Target, holo-[acyl-carrier-protein] synthase from a Verrucomicrobiales bacterium: MIVGTGLDIIDVERVRAIHQRWGDRFLSRFLGDAEKAYFCAAADPAPGIAARFAAKEAVSKALGTGIGGRVGWHDIEIANEPSGRPNVTLQAGALEVLQELGGRQVLISLSHSQGQAAAMAVIEG

Starting nanobody: QVQLQESGGGLVQAGGSLRLSCAASGNDFEFYWFGWYRQAPGKEREFVAAILINDRTNYADSVKGRFTISRDNAKNTVYLQMNSLKPEDTAVYYCASDFRDYWGQGTQVTVSS

Backbone model:
Amino acid sequence: MIVGTGLDIIDVERVRAIHQRWGDRFLSRFLGDAEKAYFCAAADPAPGIAARFAAKEAVSKALGTGIGGRVGWHDIEIANEPSGRPNVTLQAGALEVLQELGGRQVLISLSHSQGQAAAMAVIEG
Amino acid sequence: QVQLQESGGGLVQAGGSLRLSCAASGNDFEFYWFGWYRQAPGKEREFVAAILINDRTNYADSVKGRFTISRDNAKNTVYLQMNSLKPEDTAVYYCASDFRDYWGQGTQVTVSS
Repeated sequence: MIVGTGLDIIDVERVRAIHQRWGDRFLSRFLGDAEKAYFCAAADPAPGIAARFAAKEAVSKALGTGIGGRVGWHDIEIANEPSGRPNVTLQAGALEVLQELGGRQVLISLSHSQGQAAAMAVIEG
Repeated sequence: QVQLQESGGGLVQAGGSLRLSCAASGNDFEFYWFGWYRQAPGKEREFVAAILINDRTNYADSVKGRFTISRDNAKNTVYLQMNSLKPEDTAVYYCASDFRDYWGQGTQVTVSS
């Protein structure tokens, strides 16, 4: 059963500019250490960083809260399986909200182009 | 780091409007993400609105359509425009940055019926 859905789209060039100006300080605002490490070797990390931002926004929308209230950026961790498939782990406030909704897992899909990154989230109960 | 100071609170009749301001001092105003939270007496502090990267905004359901968060980078100021105020909007309103890492002192909003 689907108990929530979320979608987000973000401008890659806006994210690139902020990352170029603020570097790790920017990434640390919404990514954990493992998530940041994923981008260390990328030649052009901006599309992937933008997709992760959009994914966390999409997850928060699927939870019904958005970012800022009960659910923060660091409550949502996104990692890639060896296949390249992204997965989501929730903790703290995000996990609590998931449980209150009767959700069992969060599934996401990410995509990006030169100009935009998009993510969708589905909560399965 | 950022230091935050709220202003613009006061007493207003139901249906009226107020604009809250949050003056930010310190370096790199454009770097910080901002939110407004509120706390009524005897209740927990609750989320009102946030302005994020790319000027993306998020609102609590109770204020959607009535409140607007914005920022002015030239003035290092975050605003909360509050329209169609209701008695249940009565609270101390706090400005916060970086998802509640830094807080202002709060400004009282009282909405009379």

The site spans helices carrying target Arg14, Ile18, Trp22, Arg25, Phe26, Arg29, Phe53, Glu57 and Trp73, a strand carrying Ile10, and the loop from Thr65 to Gly69. Numbering is sequential along each chain, not an antibody scheme. Every structure and outcome here is computed; no binder has been made or tested.

Replacements are always in the binder, and the residues they contact are the target's. Each round is compared with the parent, the best design so far.

## Round 1

Q: Binder Trp33 packs on target Arg29, Phe30, Phe53 and Trp73; Ile53 on Ile18, Phe26 and Phe53; and Asn54 hydrogen-bonds to Arg14. What follows from changing tryptophan 33 to phenylalanine, isoleucine 53 to phenylalanine and asparagine 54 to threonine?

A: The variant is a better predicted binder and becomes the parent. Phe33 keeps target Phe53 and Trp73, and Thr54 meets Ile10. Binder Phe53 reaches Ile10 and Arg14, perhaps filling this largely hydrophobic patch better, though no replacement is tested alone.

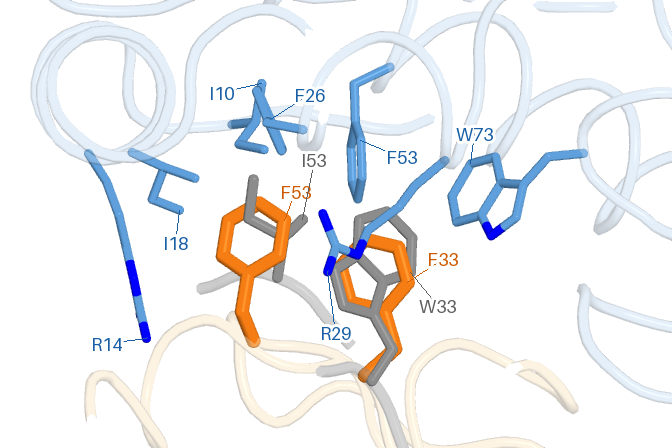
Isoleucine 53 and tryptophan 33 to phenylalanine near target Ile18, Phe53 and Trp73, with old side chains gray, new ones orange and target residues blue. These views use one predicted model apiece and draw its polar contacts as dashes; the text follows the consensus of the predictions, so the two can differ.

## Round 2

Q: Binder Leu52 touches target Trp73, and Phe99 touches Gly68 and Trp73. How do leucine 52 to phenylalanine and phenylalanine 99 to tyrosine fare?

A: The calculation favors the pair, and both carry forward. Phe52 adds target Ile67, while Tyr99 hydrogen-bonds to the Gly69 backbone. Broader packing, the new bond or both may help.

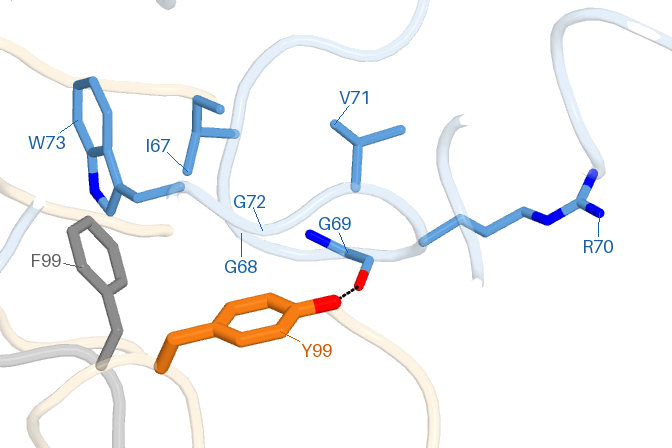
Phenylalanine 99 to tyrosine beside target Gly68, Gly69 and Trp73.

## Round 3

Q: Binder Tyr32 rests on target Arg29. Arg56 forms salt bridges with Asp8 and Glu57 and contacts Ile9 and Ile10. What about tyrosine 32 to leucine and arginine 56 to serine?

A: This design ranks higher and is the new parent. Leu32 only grazes target Arg29, and Ser56 hydrogen-bonds to Glu57. Binder Phe31, Phe52 and Thr54 gain packing, so shorter side chains may let their neighbors settle.

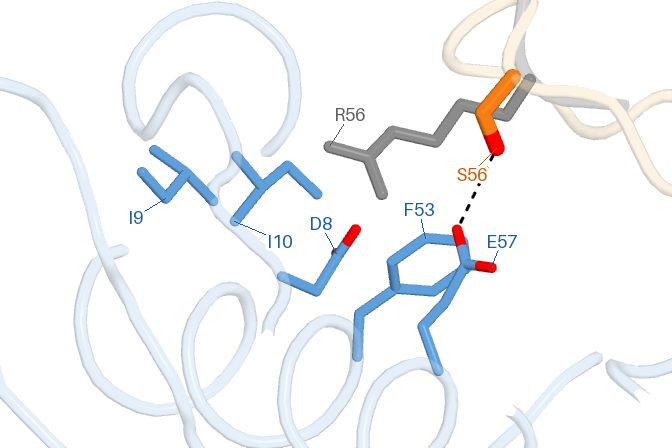
Arginine 56 to serine near target Asp8 and Glu57.

## Round 4

Q: Binder Leu32 grazes target Arg29, Ala50 grazes Ile67, Phe52 packs on Glu57, Ile67 and Trp73, and Asn58 hydrogen-bonds to the Thr65 and Ile67 backbone. What happens with leucine 32 to phenylalanine, alanine 50 to phenylalanine, phenylalanine 52 to tyrosine and asparagine 58 to glycine?

A: By the model, binding is far less likely, so the parent stays. Phe32 meets target Arg25, Phe50 adds little, and Tyr52 trades Ile67 for Phe53. Gly58 loses the bonds to the loop, one plausible cause.

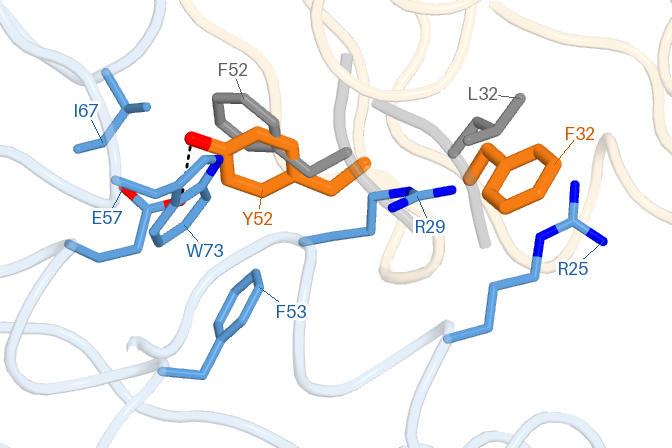
Phenylalanine 52 to tyrosine and leucine 32 to phenylalanine near target Arg25, Ile67 and Trp73.

## Round 5

Q: Binder Glu30 contacts target Arg21 and Trp22, Phe31 packs on Trp22, Arg25, Phe26 and Arg29, and Phe29 and Phe34 make no steady contact. Where do phenylalanine 29 to valine, glutamate 30 to aspartate, phenylalanine 31 to leucine and phenylalanine 34 to methionine lead?

A: They give a better predicted binder, and all are kept. Val29 grazes target Trp22, and Leu31 and Met34 have no steady partner. However, Asp30 pairs with Arg25 and Arg29, and Leu32 now packs on Ile18 and Trp22. The binder's CDR1 loop seems to resettle, matching acid to positive charge.

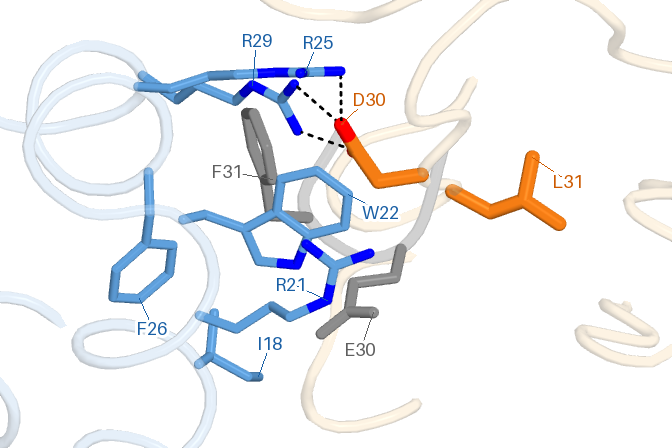
Glutamate 30 to aspartate and phenylalanine 31 to leucine near target Trp22, Arg25 and Arg29.

## Round 6

Q: Binder Phe33 now packs on target Phe26, Arg29, Phe30, Phe53 and Trp73, while Tyr99 brushes Ser28, Arg29 and His74. How do phenylalanine 33 to tryptophan and tyrosine 99 to glutamine compare?

A: The variant ranks lower and is dropped. Trp33 keeps the same partners, and Gln99 hydrogen-bonds to target His74 and the Arg29 backbone. These contacts do not explain the decline.

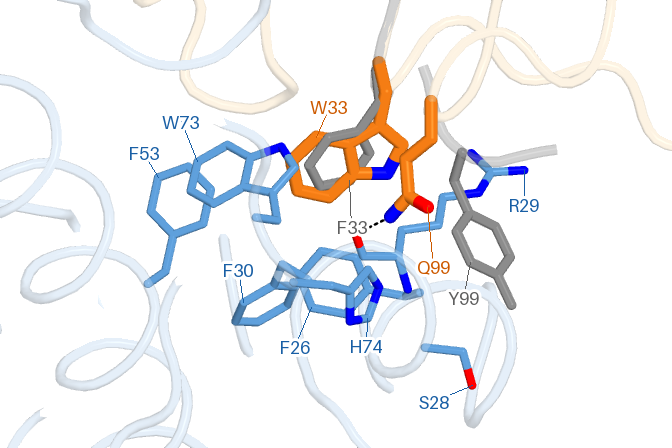
Phenylalanine 33 to tryptophan and tyrosine 99 to glutamine near target Arg29, Trp73 and His74.

## Round 7

Q: Binder Leu32 packs on target Ile18 and Trp22, Phe33 on the aromatic cluster around Phe30, and Phe52 on Ile67 and Trp73. What comes of leucine 32 to aspartate, phenylalanine 33 to leucine and phenylalanine 52 to threonine?

A: The calculation strongly disfavors them; none is kept. Asp32 pairs with target Arg29, Leu33 touches just Ile67 and Trp73, and Thr52 only Trp73. The new salt bridge probably cannot repay the lost hydrophobic packing.

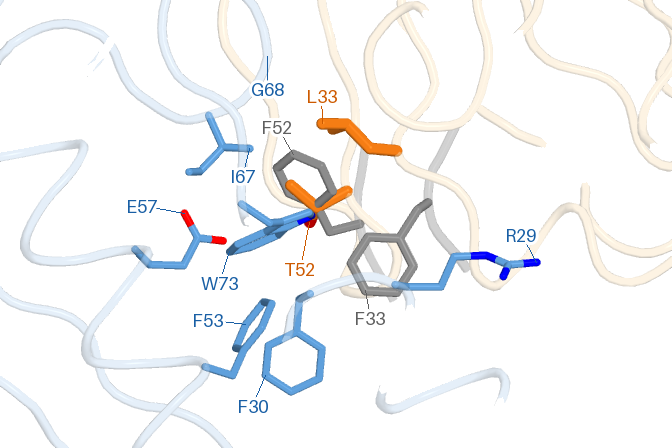
Phenylalanine 33 to leucine and phenylalanine 52 to threonine near target Phe30, Ile67 and Trp73.

## Round 8

Q: Binder Val29 grazes target Trp22, Phe52 lies on Ile67 and Trp73, and Asp98 hydrogen-bonds to Trp73. What about valine 29 to phenylalanine, phenylalanine 52 to valine and aspartate 98 to asparagine?

A: The result is a poorer predicted binder, and the parent stands. Val52 loses target Ile67, and Asn98 loses the hydrogen bond. Phe29 packs on Trp22, Arg25 and Phe26, possibly displacing binder Asp30, whose Trp22 and Arg25 contacts disappear.

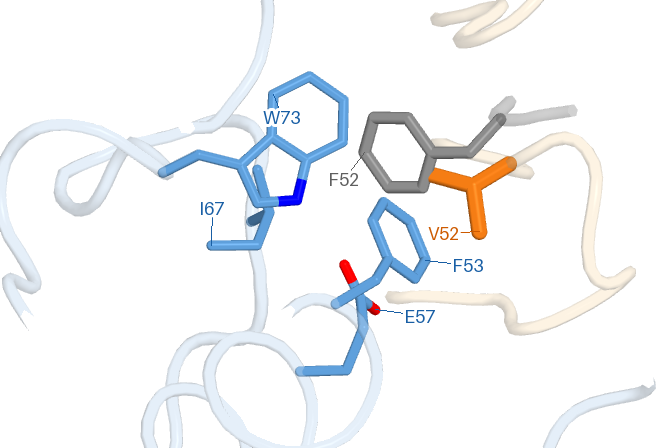
Phenylalanine 52 to valine near target Ile67 and Trp73.

## Round 9

Q: Binder Phe53 nestles among target Ile10, Arg14, Val15, Ile18, Phe26 and Phe53. It and Thr54 make backbone hydrogen bonds with Arg14, while Tyr99 touches the target only lightly. How do phenylalanine 53 to tryptophan, threonine 54 to proline and tyrosine 99 to arginine fare?

A: They rank far lower and are discarded. Trp53 keeps the packing partners, but the backbone bonds to target Arg14 vanish, and Arg99 finds no steady partner. A bulkier ring or a rigid proline may distort the binder's CDR2 loop.

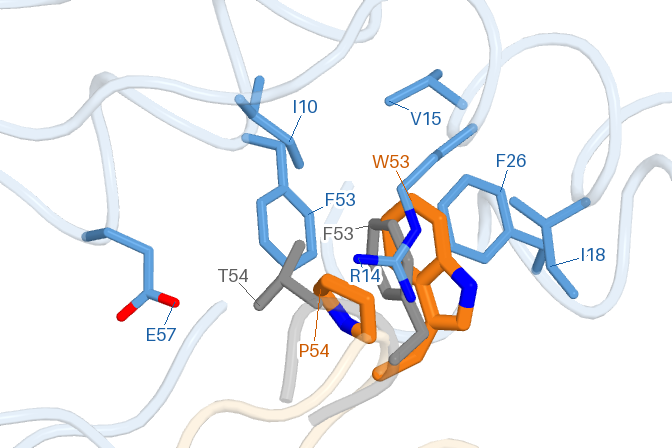
Phenylalanine 53 to tryptophan and threonine 54 to proline near target Ile10, Arg14 and Ile18.

## Round 10

Q: Binder Val29 grazes target Trp22, Asp55 pairs with Arg14, and Asp98 bonds to Trp73. What follows from valine 29 to isoleucine, aspartate 55 to leucine and aspartate 98 to glutamate?

A: The model finds binding less likely, leaving the parent in place. Ile29 packs on target Trp22 and Glu98 keeps the Trp73 bond. Leu55 gives up the salt bridge, the likeliest cost.

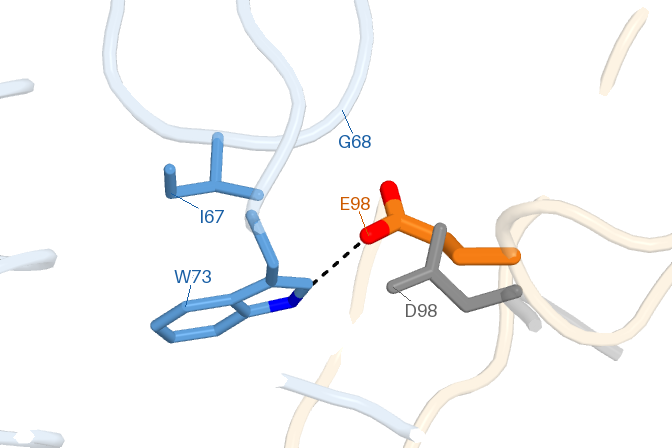
Aspartate 98 to glutamate beside target Trp73.

## Round 11

Q: Binder Asp30 pairs with target Arg25 and Arg29, Ser56 bonds to Glu57, and Tyr99 brushes Arg29 and His74. What happens with aspartate 30 to glutamine, serine 56 to arginine and tyrosine 99 to histidine?

A: This set is disfavored by the calculation and left behind. His99 bonds to target Arg29 and His74, and Arg56 pairs with Asp8 but sits near positive Lys61. That repulsion, along with Gln30's loss of the salt bridges, may outweigh the gains.

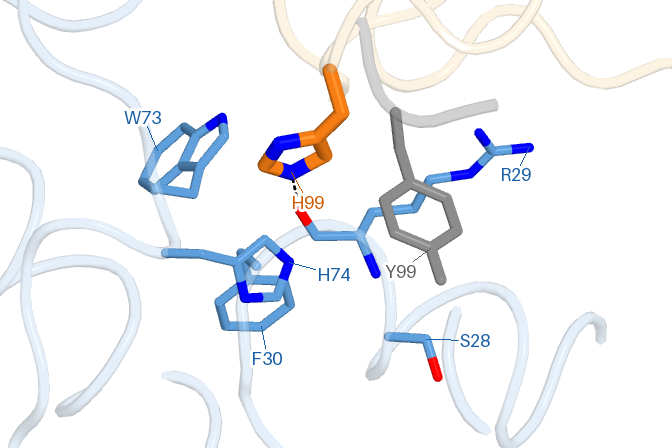
Tyrosine 99 to histidine near target Arg29 and His74.

## Round 12

Q: Binder Leu32 touches target Ile18 and Trp22, Phe52 touches Ile67 and Trp73, Ser56 bonds to Glu57, and Asp98 to Trp73. What about leucine 32 to isoleucine, phenylalanine 52 to threonine, serine 56 to glycine and aspartate 98 to glycine?

A: The variant ranks about level, and the parent is retained. Ile32 shifts to target Phe26 and Arg29, Thr52 shifts to Phe53, and neither glycine makes steady contact. New Trp22 contacts from binder Asn27, Asp28 and Val29 may compensate, suggesting that the replaced side chains are not indispensable.

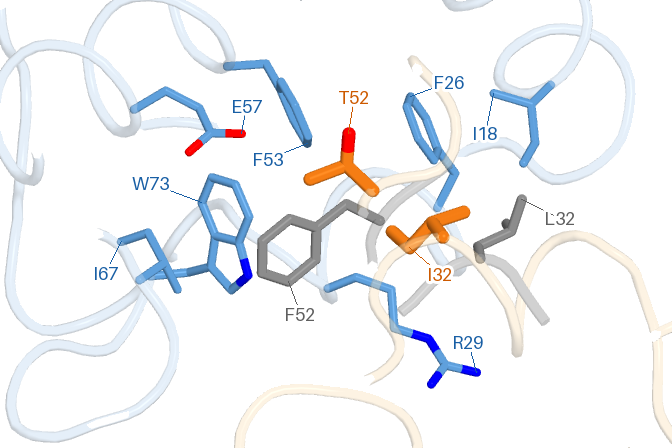
Leucine 32 to isoleucine and phenylalanine 52 to threonine near target Phe26, Phe53 and Trp73.

## Round 13

Q: Binder Asp28 pairs with target Arg21, Asp30 pairs with Arg25 and Arg29, and Phe52 packs on Ile67 and Trp73. Where do aspartate 28 to glutamine, aspartate 30 to threonine and phenylalanine 52 to arginine lead?

A: A poorer predicted binder emerges and is set aside. Arg52 gains a salt bridge with target Glu57, but neutral Gln28 and Thr30 lose theirs, as does binder Asp55. Weaker charge matching along the target's arginines is a likely reason.

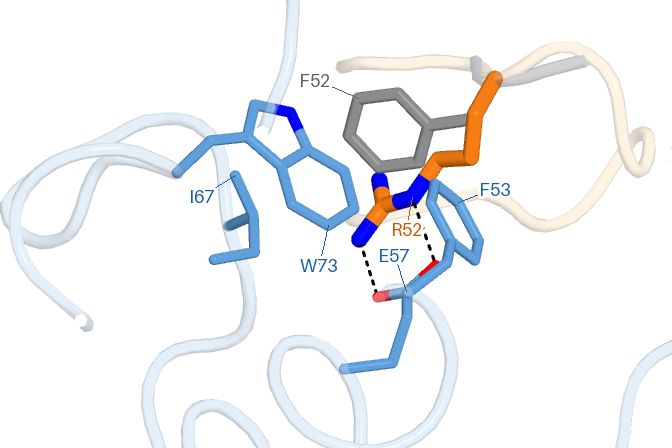
Phenylalanine 52 to arginine near target Glu57 and Trp73.

## Round 14

Q: Binder Phe33 sits in the target's aromatic cluster, Ala50 grazes Ile67, and Phe53 fills the patch around Ile10 and Ile18. How do phenylalanine 33 to isoleucine, alanine 50 to phenylalanine and phenylalanine 53 to methionine compare?

A: They rank much lower, so nothing carries forward. Phe50 packs on target Ile67 and Gly68, but Ile33 keeps only Arg29, and Met53 moves to Trp22 and Phe26. Removing both rings probably leaves the hydrophobic center poorly filled.

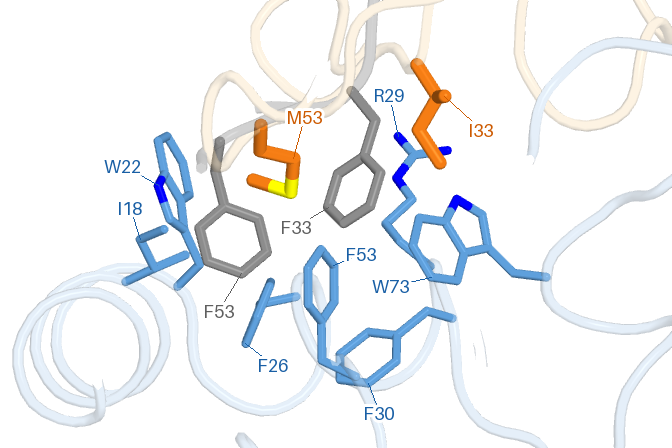
Phenylalanine 53 to methionine and phenylalanine 33 to isoleucine near target Ile18, Phe26 and Trp73.

## Round 15

Q: Binder Asp28 contacts target Arg21, Trp22 and Arg25, while Asn58 bonds to the Thr65 and Ile67 backbone. What comes of aspartate 28 to tyrosine and asparagine 58 to aspartate?

A: By the model, this variant is much less likely to bind, and the parent remains. No reliable binding arrangement emerges, so new contacts cannot be read. Losing either a salt bridge or the grip on the loop could contribute.

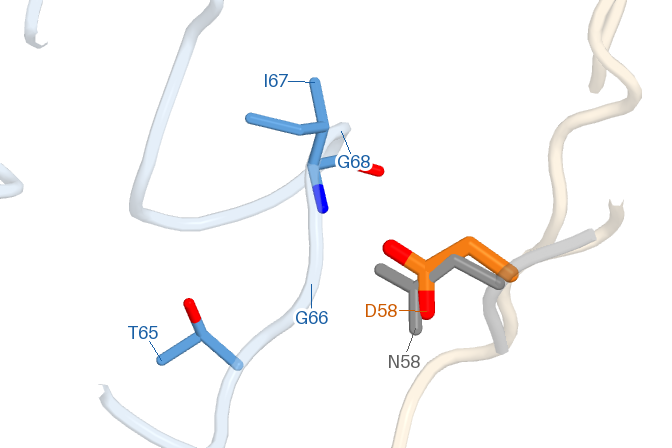
Asparagine 58 to aspartate near target Thr65 and Ile67, with the variant overlaid on the parent's pose.

## Round 16

Q: Binder Val29 only brushes target Trp22, and Asn58 holds the loop from Thr65 to Ile67. What about valine 29 to serine and asparagine 58 to aspartate?

A: The pair is heavily disfavored by the calculation and is not kept. Ser29 still brushes target Trp22. Asp58 loses the Thr65 bond and brings negative charge near Glu57, making it the main suspect: unlike asparagine, charged aspartate has no side-chain hydrogen to donate.

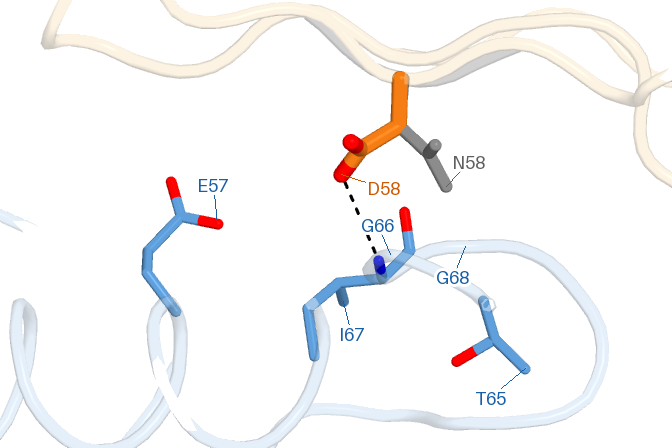
Asparagine 58 to aspartate near target Glu57, Thr65 and Ile67.

## Round 17

Q: Binder Asp30 packs on target Trp22 and pairs with Arg25 and Arg29, while Phe53 fills the patch around Ile10 and Ile18. How do aspartate 30 to glutamate and phenylalanine 53 to leucine fare?

A: They make a far poorer predicted binder and are dropped. Glu30 keeps the salt bridges but leaves target Trp22. Leu53 no longer packs on Ile10, Arg14 or Val15, suggesting it is too small for the space.

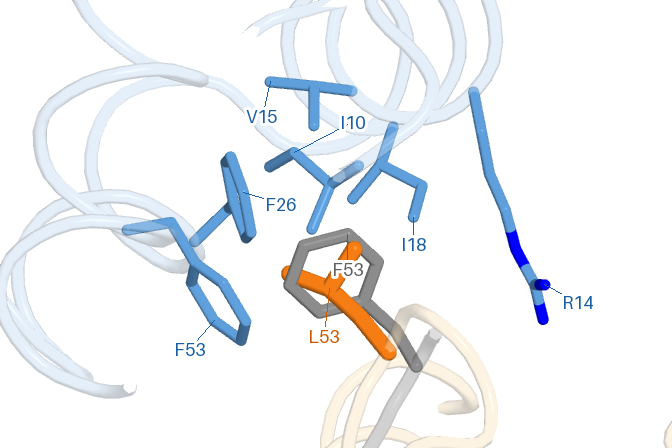
Phenylalanine 53 to leucine near target Ile10, Arg14 and Val15.

## What the target wants

The best design comes from round 5 and includes the replacements of rounds 1 to 3. It ranks far above the start, with a confidently predicted interface.

Final nanobody: QVQLQESGGGLVQAGGSLRLSCAASGNDVDLLFMGWYRQAPGKEREFVAAIFFTDSTNYADSVKGRFTISRDNAKNTVYLQMNSLKPEDTAVYYCASDYRDYWGQGTQVTVSS

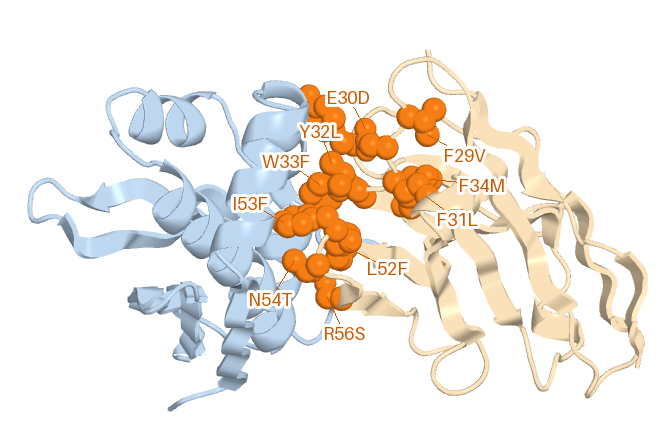
The final complex, with the target pale blue, the binder pale orange and side chains that differ from the start as orange spheres.

The predictions favor phenylalanine at binder positions 33 and 53, covering the target's hydrophobic center, and Asn58 bonding to the backbone of its loop. Binder Tyr37 and Phe47 also hold that loop, though neither is varied. Around the center, the predictions favor binder Asp28, Asp30 and Asp55 facing the target's arginines, a hydrophobic residue at 32, and Thr54 with its backbone bond to target Arg14. Binder positions 52, 56 and 98 appear more forgiving.

Because replacements come in groups, individual effects remain inferences. Still, the calculations argue against non-aromatic residues or tryptophan at binder 33 and 53, proline at 54, glycine or aspartate at 58, and neutralizing the acids that face the arginines. Extra hydrogen bonds at binder 99 bring no predicted gain in the combinations tried.